Researcher: The target is bacterial peptidyl-prolyl cis-trans isomerase C: MATATARHILVETEKECNNLKKEITSKEITFEEAAAKFSNCPSGSKGGDLGRFSKGMMVPEFDKVIFSDELNVVHGPVKTDFGFHLIEITSRDK

The starting minibinder is: EEELRRYREALKEFKEVLKRRGDKRTIRRLIRKFEALYEEAARNGNGALEDIYFMFLRPLRKLLQ

Modelled complex:
Amino acid sequence: MATATARHILVETEKECNNLKKEITSKEITFEEAAAKFSNCPSGSKGGDLGRFSKGMMVPEFDKVIFSDELNVVHGPVKTDFGFHLIEITSRDK
Amino acid sequence: EEELRRYREALKEFKEVLKRRGDKRTIRRLIRKFEALYEEAARNGNGALEDIYFMFLRPLRKLLQ
């Protein structure tokens, strides 16, 4: 069973998400600081950390990124029914 | 796996309520259900499920405004 670890930030708008991505990649703020300050999810207080989870456990749009895209790169904006996500995959097992 | 099945059922119920917009009794029932699932995930230290069920709650609560 495939598993991964990742962290994410959820915000309401694509503009907000793009601004945060730009700030993170320019190193004006860390991913952890951005998650703690701006994320709408409980994981924000833990730097956005989701821990380890199995393929298929996240919403489809998120799951696709987690199990197909490059590790240790900030991906997004990823739109879901809940808003817009920034996602960083920290490990992936098979 | 049982967790994947429970998640898929919850997502289906969530989408149906958003589409239909607003039998308030049904919305409140789902909120109570998802609050319980959220609390269970938090107790178990499951960050992914904790966020998932929390994410379900926010739009549902907005529908009661």

Modeller: All structures and binding outcomes here are computed predictions, not measurements.

Researcher: What is the expected binding outcome of Tyr7Met/Leu49Val/Phe54Val in the binder?

Modeller: Probably unchanged binding, so the starting design remains the parent sequence. Val49 still rests against target Met57, while Met7 only grazes it. Val54 keeps target Pro42 but no longer reaches Cys41. Elsewhere, binder Arg58 picks up target Asn40, and binder Glu50 slips off target Pro42.

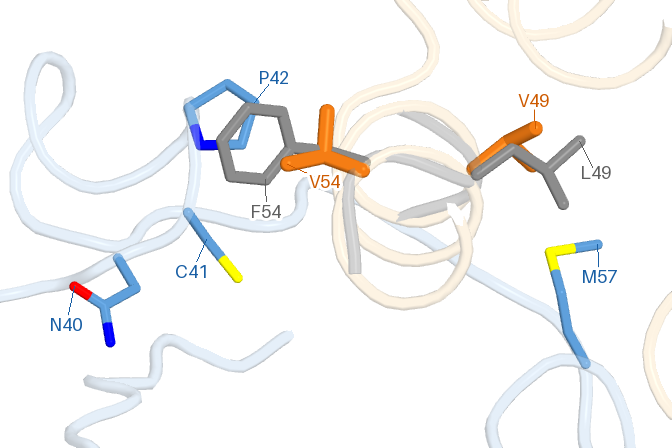
Phe54Val and Leu49Val near target Cys41, Pro42 and Met57, with old side chains gray, new ones orange and target residues blue. In every panel, a dashed line is a polar contact in that particular model; the description keeps to bonds found in a majority of the models.

Researcher: Does Leu4Gln/Tyr7Ile/Lys15Tyr/Met55Val gain or lose affinity?

Modeller: Neither; predicted affinity is conserved, and the parent sequence stays. Binder Met55 touches target Leu10, Cys41 and Phe82, whereas the shorter valine reaches only Phe82. A new hydrogen bond from Tyr15 to target Asp81 may compensate. Gln4 trades its packing for a hydrogen bond to the backbone of target Lys55, and Ile7 keeps target Met57.

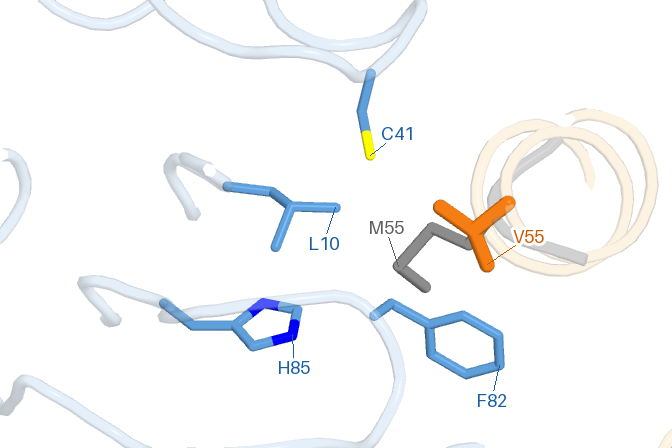
Met55Val near target Leu10, Cys41 and Phe82.

Researcher: What does Glu1Trp/Asp51Thr/Arg58His do to the interaction?

Modeller: It is predicted to loosen it, and the variant, which has no reliable pose, is dropped. In the parent sequence, Asp51 hydrogen-bonds to target His8 and Ser43, and Arg58 forms a salt bridge with target Glu12. Losing either charged side chain could be responsible.

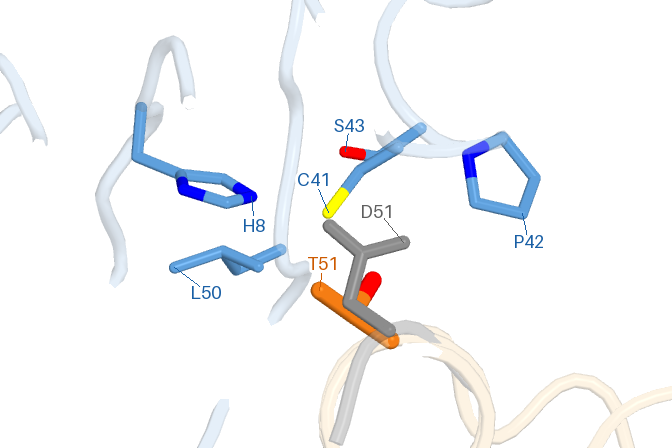
Asp51Thr near target His8, Cys41 and Ser43.

Researcher: What outcome is expected from Phe14Tyr/Phe54Tyr?

Modeller: Probably unchanged binding, and neither substitution is kept. Each adds a hydroxyl to a ring. Tyr54 still lies against target Cys41 and Pro42, while Tyr14 loses steady contact with target Phe82, suggesting that this contact is dispensable.

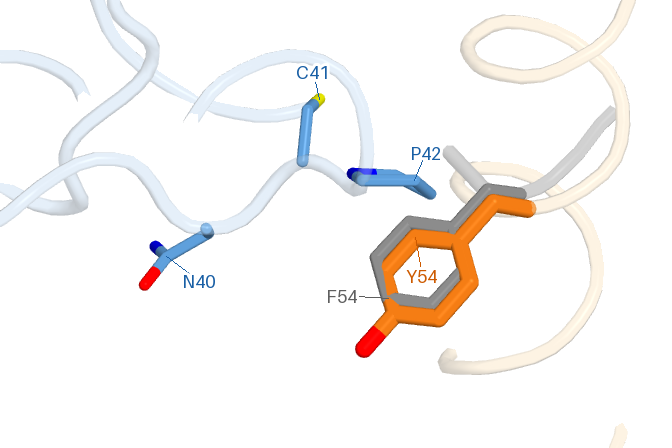
Phe54Tyr beside target Asn40, Cys41 and Pro42.

Researcher: Does Met55Trp/Phe56Leu gain or lose affinity against the parent sequence?

Modeller: Modelled affinity is about the same, so the parent sequence stands. The large Trp55 keeps methionine's partners and adds target His8, Met58 and His85. However, binder Leu56 and Phe14 lose target Phe82, and the salt bridge to target Glu12 disappears. The gains and losses may cancel.

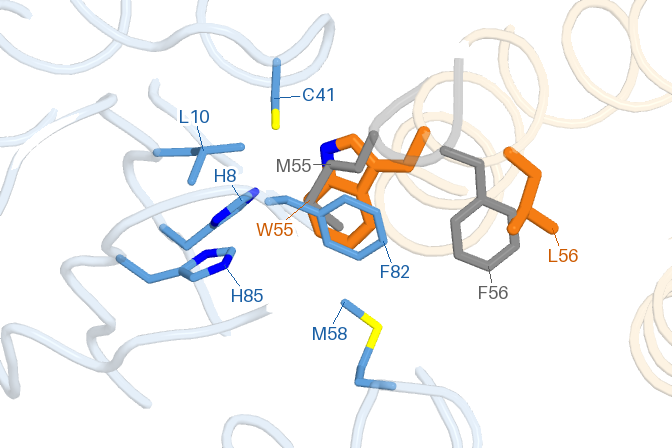
Met55Trp/Phe56Leu among target His8, Leu10, Met58, Phe82 and His85.

Researcher: Say what Gly47Tyr/Ala48Met/Met55Gln does to the interaction.

Modeller: Nothing notable; the predicted interaction holds, and the variant is set aside. Tyr47 reaches target Lys46, Asp49 and Leu50. Met48 adds target Met57 and Met58 but lacks alanine's backbone hydrogen bond to target Leu50. Gln55 preserves methionine's packing and bonds to the backbone of target Asn40. Binder Glu50, Ile52 and Phe54 all lose packing, perhaps offsetting these additions.

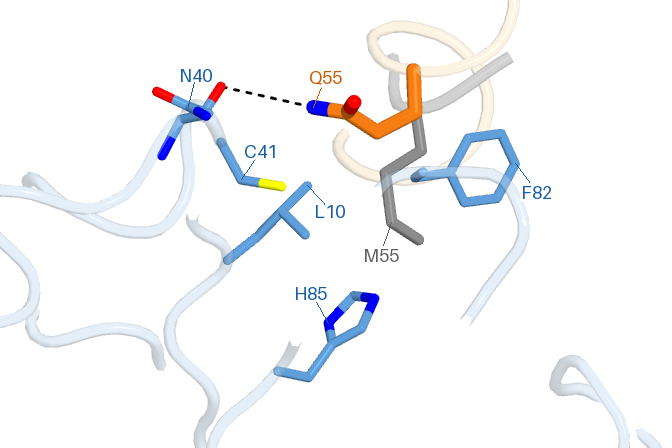
Met55Gln near target Leu10, Asn40, Cys41 and Phe82.

Researcher: What is the expected outcome of Lys15Thr/Ala48Glu/Ile52Val?

Modeller: Probably diminished binding, with no dependable placement, so it is discarded. In the parent sequence, Ala48 sits against target Phe53 and Ile52 against target Met58. A glutamate in those nonpolar surroundings is a plausible cost, though its effect is not isolated.

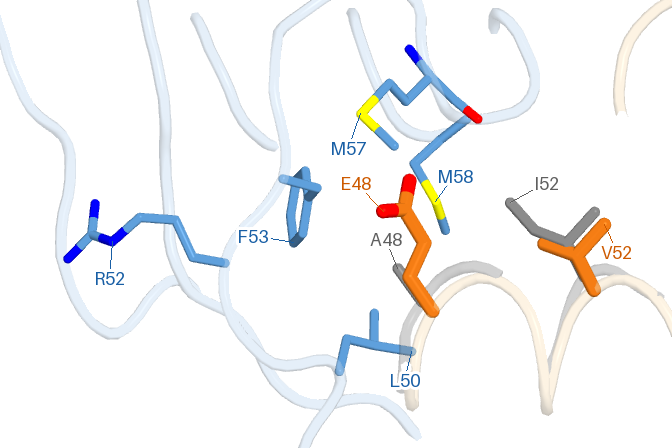
Ala48Glu and Ile52Val near target Leu50, Phe53 and Met58.

Researcher: Does Tyr7Ile/Asp51His gain or lose affinity?

Modeller: It loses predicted affinity, has no settled pose and is not kept. Ile7 is tolerated in an earlier variant, which points to position 51. Histidine is bulkier than aspartate and lacks its negative charge, so it may not reproduce the hydrogen bonds to target His8 and Ser43.

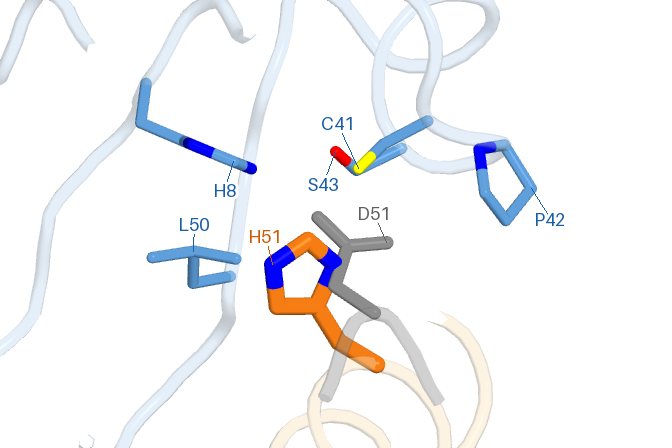
Asp51His near target His8, Ser43 and Leu50.

Researcher: What does Lys15Thr/Ala48Thr/Asp51Leu/Phe54Tyr do to the interaction?

Modeller: It loosens it greatly in the prediction, leaving the pose uncertain, and the parent sequence stays. Leucine is roughly aspartate's shape, but its side chain cannot hydrogen-bond to target His8 or Ser43. The branched Thr48 might also crowd target Phe53, whereas Tyr54 is tolerated elsewhere.

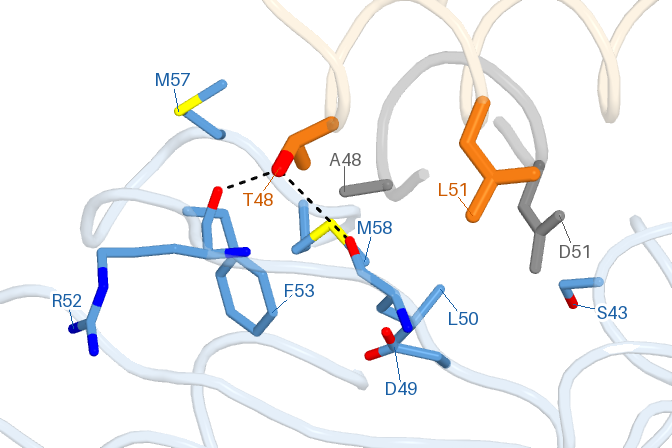
Asp51Leu and Ala48Thr near target Ser43, Leu50 and Phe53.

Researcher: What binding is expected with Ala48Val/Leu49Phe/Asp51Phe?

Modeller: Probably diminished binding; no trustworthy complex emerges, and the variant is dropped. All three substitutions enlarge side chains on the binder's third helix, so crowding is possible. Still, every variant lacking Asp51 fares worse, suggesting that hydrophobic bulk cannot replace its polar contacts.

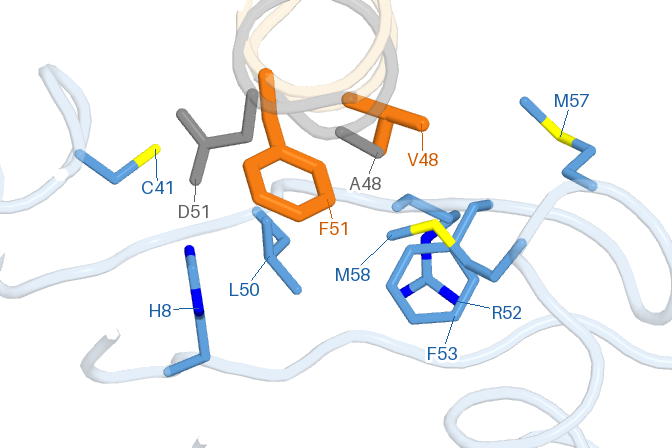
Asp51Phe and Ala48Val near target His8, Leu50 and Phe53.

Researcher: Does Glu39Arg/Phe54Tyr/Arg61Lys gain or lose affinity?

Modeller: Neither; computed affinity is conserved, and the parent sequence is retained. Binder positions 39 and 61 have no steady target contact before or after, which may be why a charge reversal is tolerated. Tyr54 matches phenylalanine's packing against target Cys41 and Pro42.

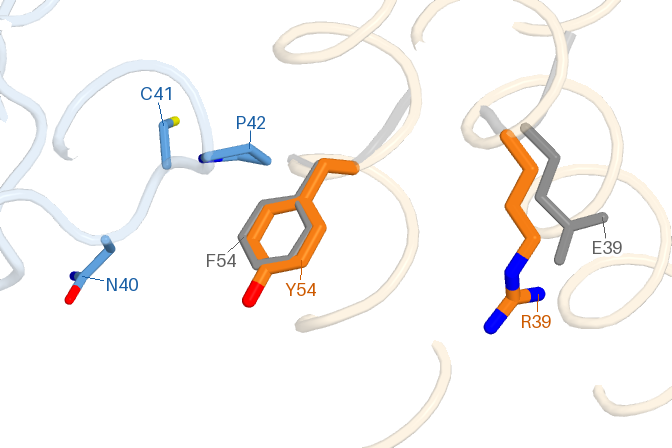
Phe54Tyr and Glu39Arg, with target Asn40, Cys41 and Pro42.

Researcher: Say what Leu49Val/Phe54His/Phe56Asp does to the interaction.

Modeller: It is predicted to loosen it severely, with no reliable pose, and is discarded. Asp56 puts a charge where a ring lay against target Phe82, a likely penalty. Val49 is tolerated earlier, but this variant cannot separate Asp56 from His54, which replaces the ring beside target Cys41 and Pro42.

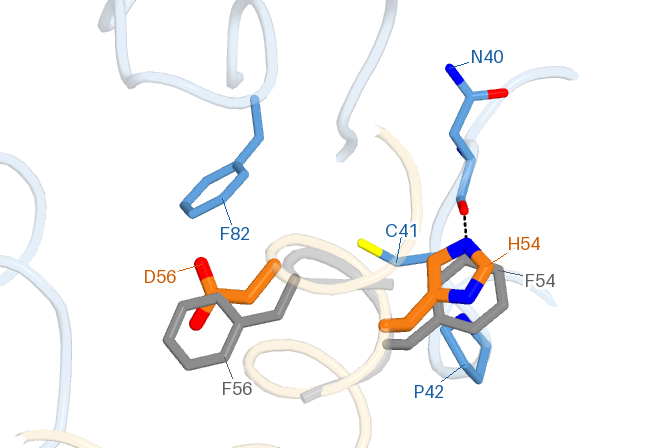
Phe54His and Phe56Asp near target Cys41, Pro42 and Phe82.

Researcher: What is the expected outcome of Arg6Val/Tyr38Phe/Ile52Ser?

Modeller: Probably much improved binding, and this becomes the parent sequence. Position 6 still lacks steady target contact, and Phe38 keeps target Pro42. Ser52 only brushes target Met57 and Met58, where isoleucine pressed against the latter, and binder Pro59 now meets target Phe82. A smaller residue 52 may let the helix settle differently, but the contacts do not readily explain so large a gain.

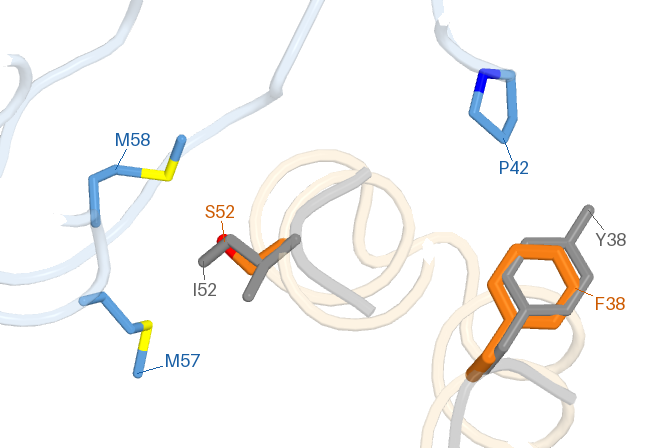
Ile52Ser and Tyr38Phe near target Pro42, Met57 and Met58.

Researcher: Does Tyr7Phe/Lys12Arg/Gly47Ala/Phe56Leu gain or lose affinity against that parent sequence?

Modeller: It gains predicted affinity, and all four substitutions carry forward. Ala47's methyl rests on target Leu50, which glycine hardly reached. Phe7 keeps target Met57 and Met58 but gives up Gly56 and tyrosine's hydrogen bond to the Val59 backbone. Leu56 retains target Phe82, and Arg12 makes no steady contact. Binder Ser52 now hydrogen-bonds to the backbone of target Met57, and binder Leu11 meets target Pro60, while binder Ala48 loses its backbone bond to target Leu50. No single substitution can take the credit.

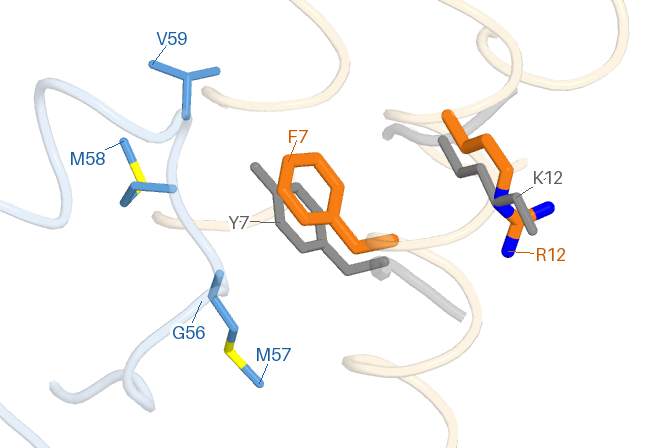
Tyr7Phe and Lys12Arg, with target Gly56, Met57, Met58 and Val59.

Researcher: What does Leu4Gly/Phe54His do to the interaction?

Modeller: It tightens the modelled interaction and becomes the parent sequence. His54 preserves ring packing against target Cys41 and Pro42 and adds a hydrogen bond to the Asn40 backbone. Gly4 largely releases target Gly56 and Met57, while binder Phe7 and Ala48 gain target Val59 and Met58, respectively. Either substitution could help, and the result makes Asp56 the likelier culprit in the earlier His54 variant.

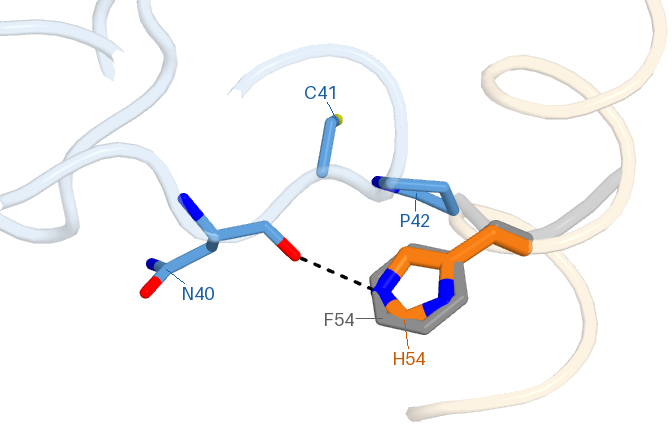
Phe54His beside target Asn40, Cys41 and Pro42.

Researcher: What outcome is expected from Arg8Ile/Glu50Asp/Ser52Ala/Met55Glu?

Modeller: Probably greatly diminished binding, without a credible pose, so the parent sequence stands. Glu55 would bring a charge among target Leu10, Cys41 and Phe82, where the similarly shaped but neutral glutamine is tolerated. Ala52 also lacks serine's hydroxyl, the likely partner of the target's Met57 backbone. Both may contribute.

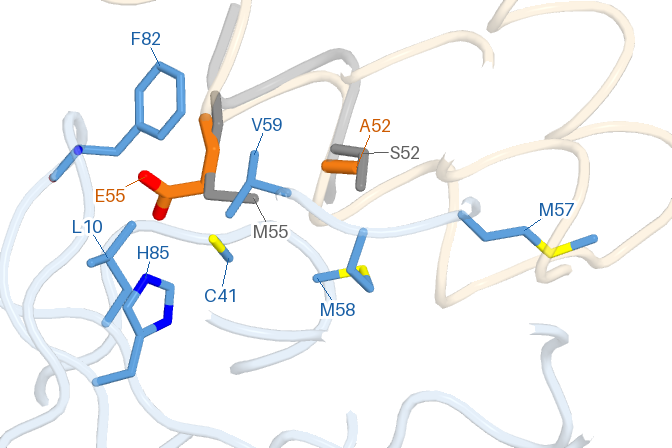
Met55Glu and Ser52Ala laid onto the parent sequence's pose, near target Leu10, Cys41, Met57 and Phe82.

Researcher: Does Glu1Ser/Glu3His/Arg8Gln gain or lose affinity?

Modeller: It gains computed affinity and is kept. On the first helix, Arg8 only skimmed target Gly56, whereas Gln8 lies against it and hydrogen-bonds to the backbones of target Gly56 and Met58. An amide can both donate and accept, which may suit this exposed backbone. Ser1 swaps contact with target Met1 for a hydrogen bond to target Ser54, His3 eases off target Met57, and binder Leu11 gains target Val59. The individual contributions are unresolved.

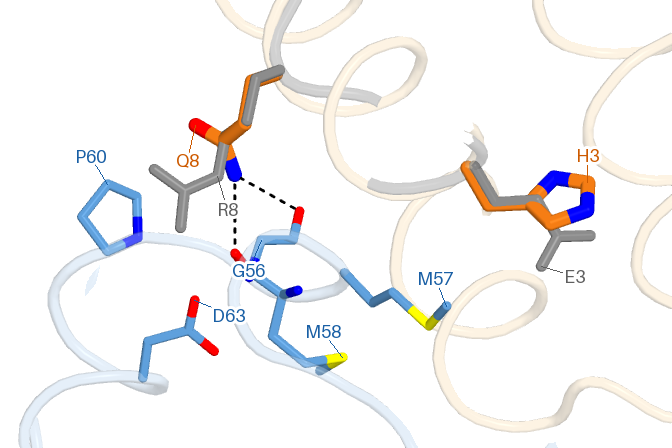
Arg8Gln and Glu3His near target Gly56, Met57 and Met58.

Researcher: Which design is best overall?

Modeller: That last variant, predicted to bind far better than the start and with a confidently modelled interface: SEHGRVFQEALREFKEVLKRRGDKRTIRRLIRKFEALFEEAARNGNAALEDSYHMLLRPLRKLLQ

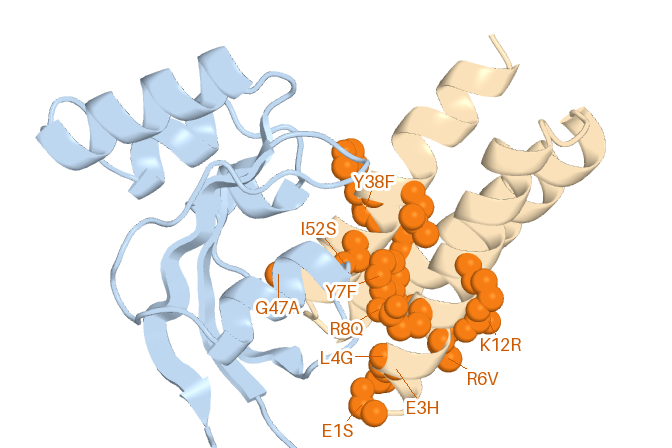
The final complex, with the target pale blue, the binder pale orange and side chains that differ from the start as orange spheres.

Researcher: What does this target want from a binder?

Modeller: The predictions favor a third helix anchored by Asp51, hydrogen-bonded to target His8 and Ser43. Nearby they favor small residues: Ala47 and Ala48 against target Leu50 and Phe53, and Ser52 bonded to the backbone of target Met57. Binder position 54 accepts several side chains, with histidine offering both packing and a hydrogen bond. Uncharged residues at binder positions 55, 56 and 59 cover target Phe82, and binder Arg58 pairs with target Glu12.

On the first helix, they favor hydrophobic Phe7 and Leu11 against the target's Met57 to Val59 stretch, with Gln8 bonding to the neighboring backbone. They disfavor replacing Asp51 or placing acidic residues at binder positions 48, 55 and 56, though each of these lessons is inferred from substitutions made in combination.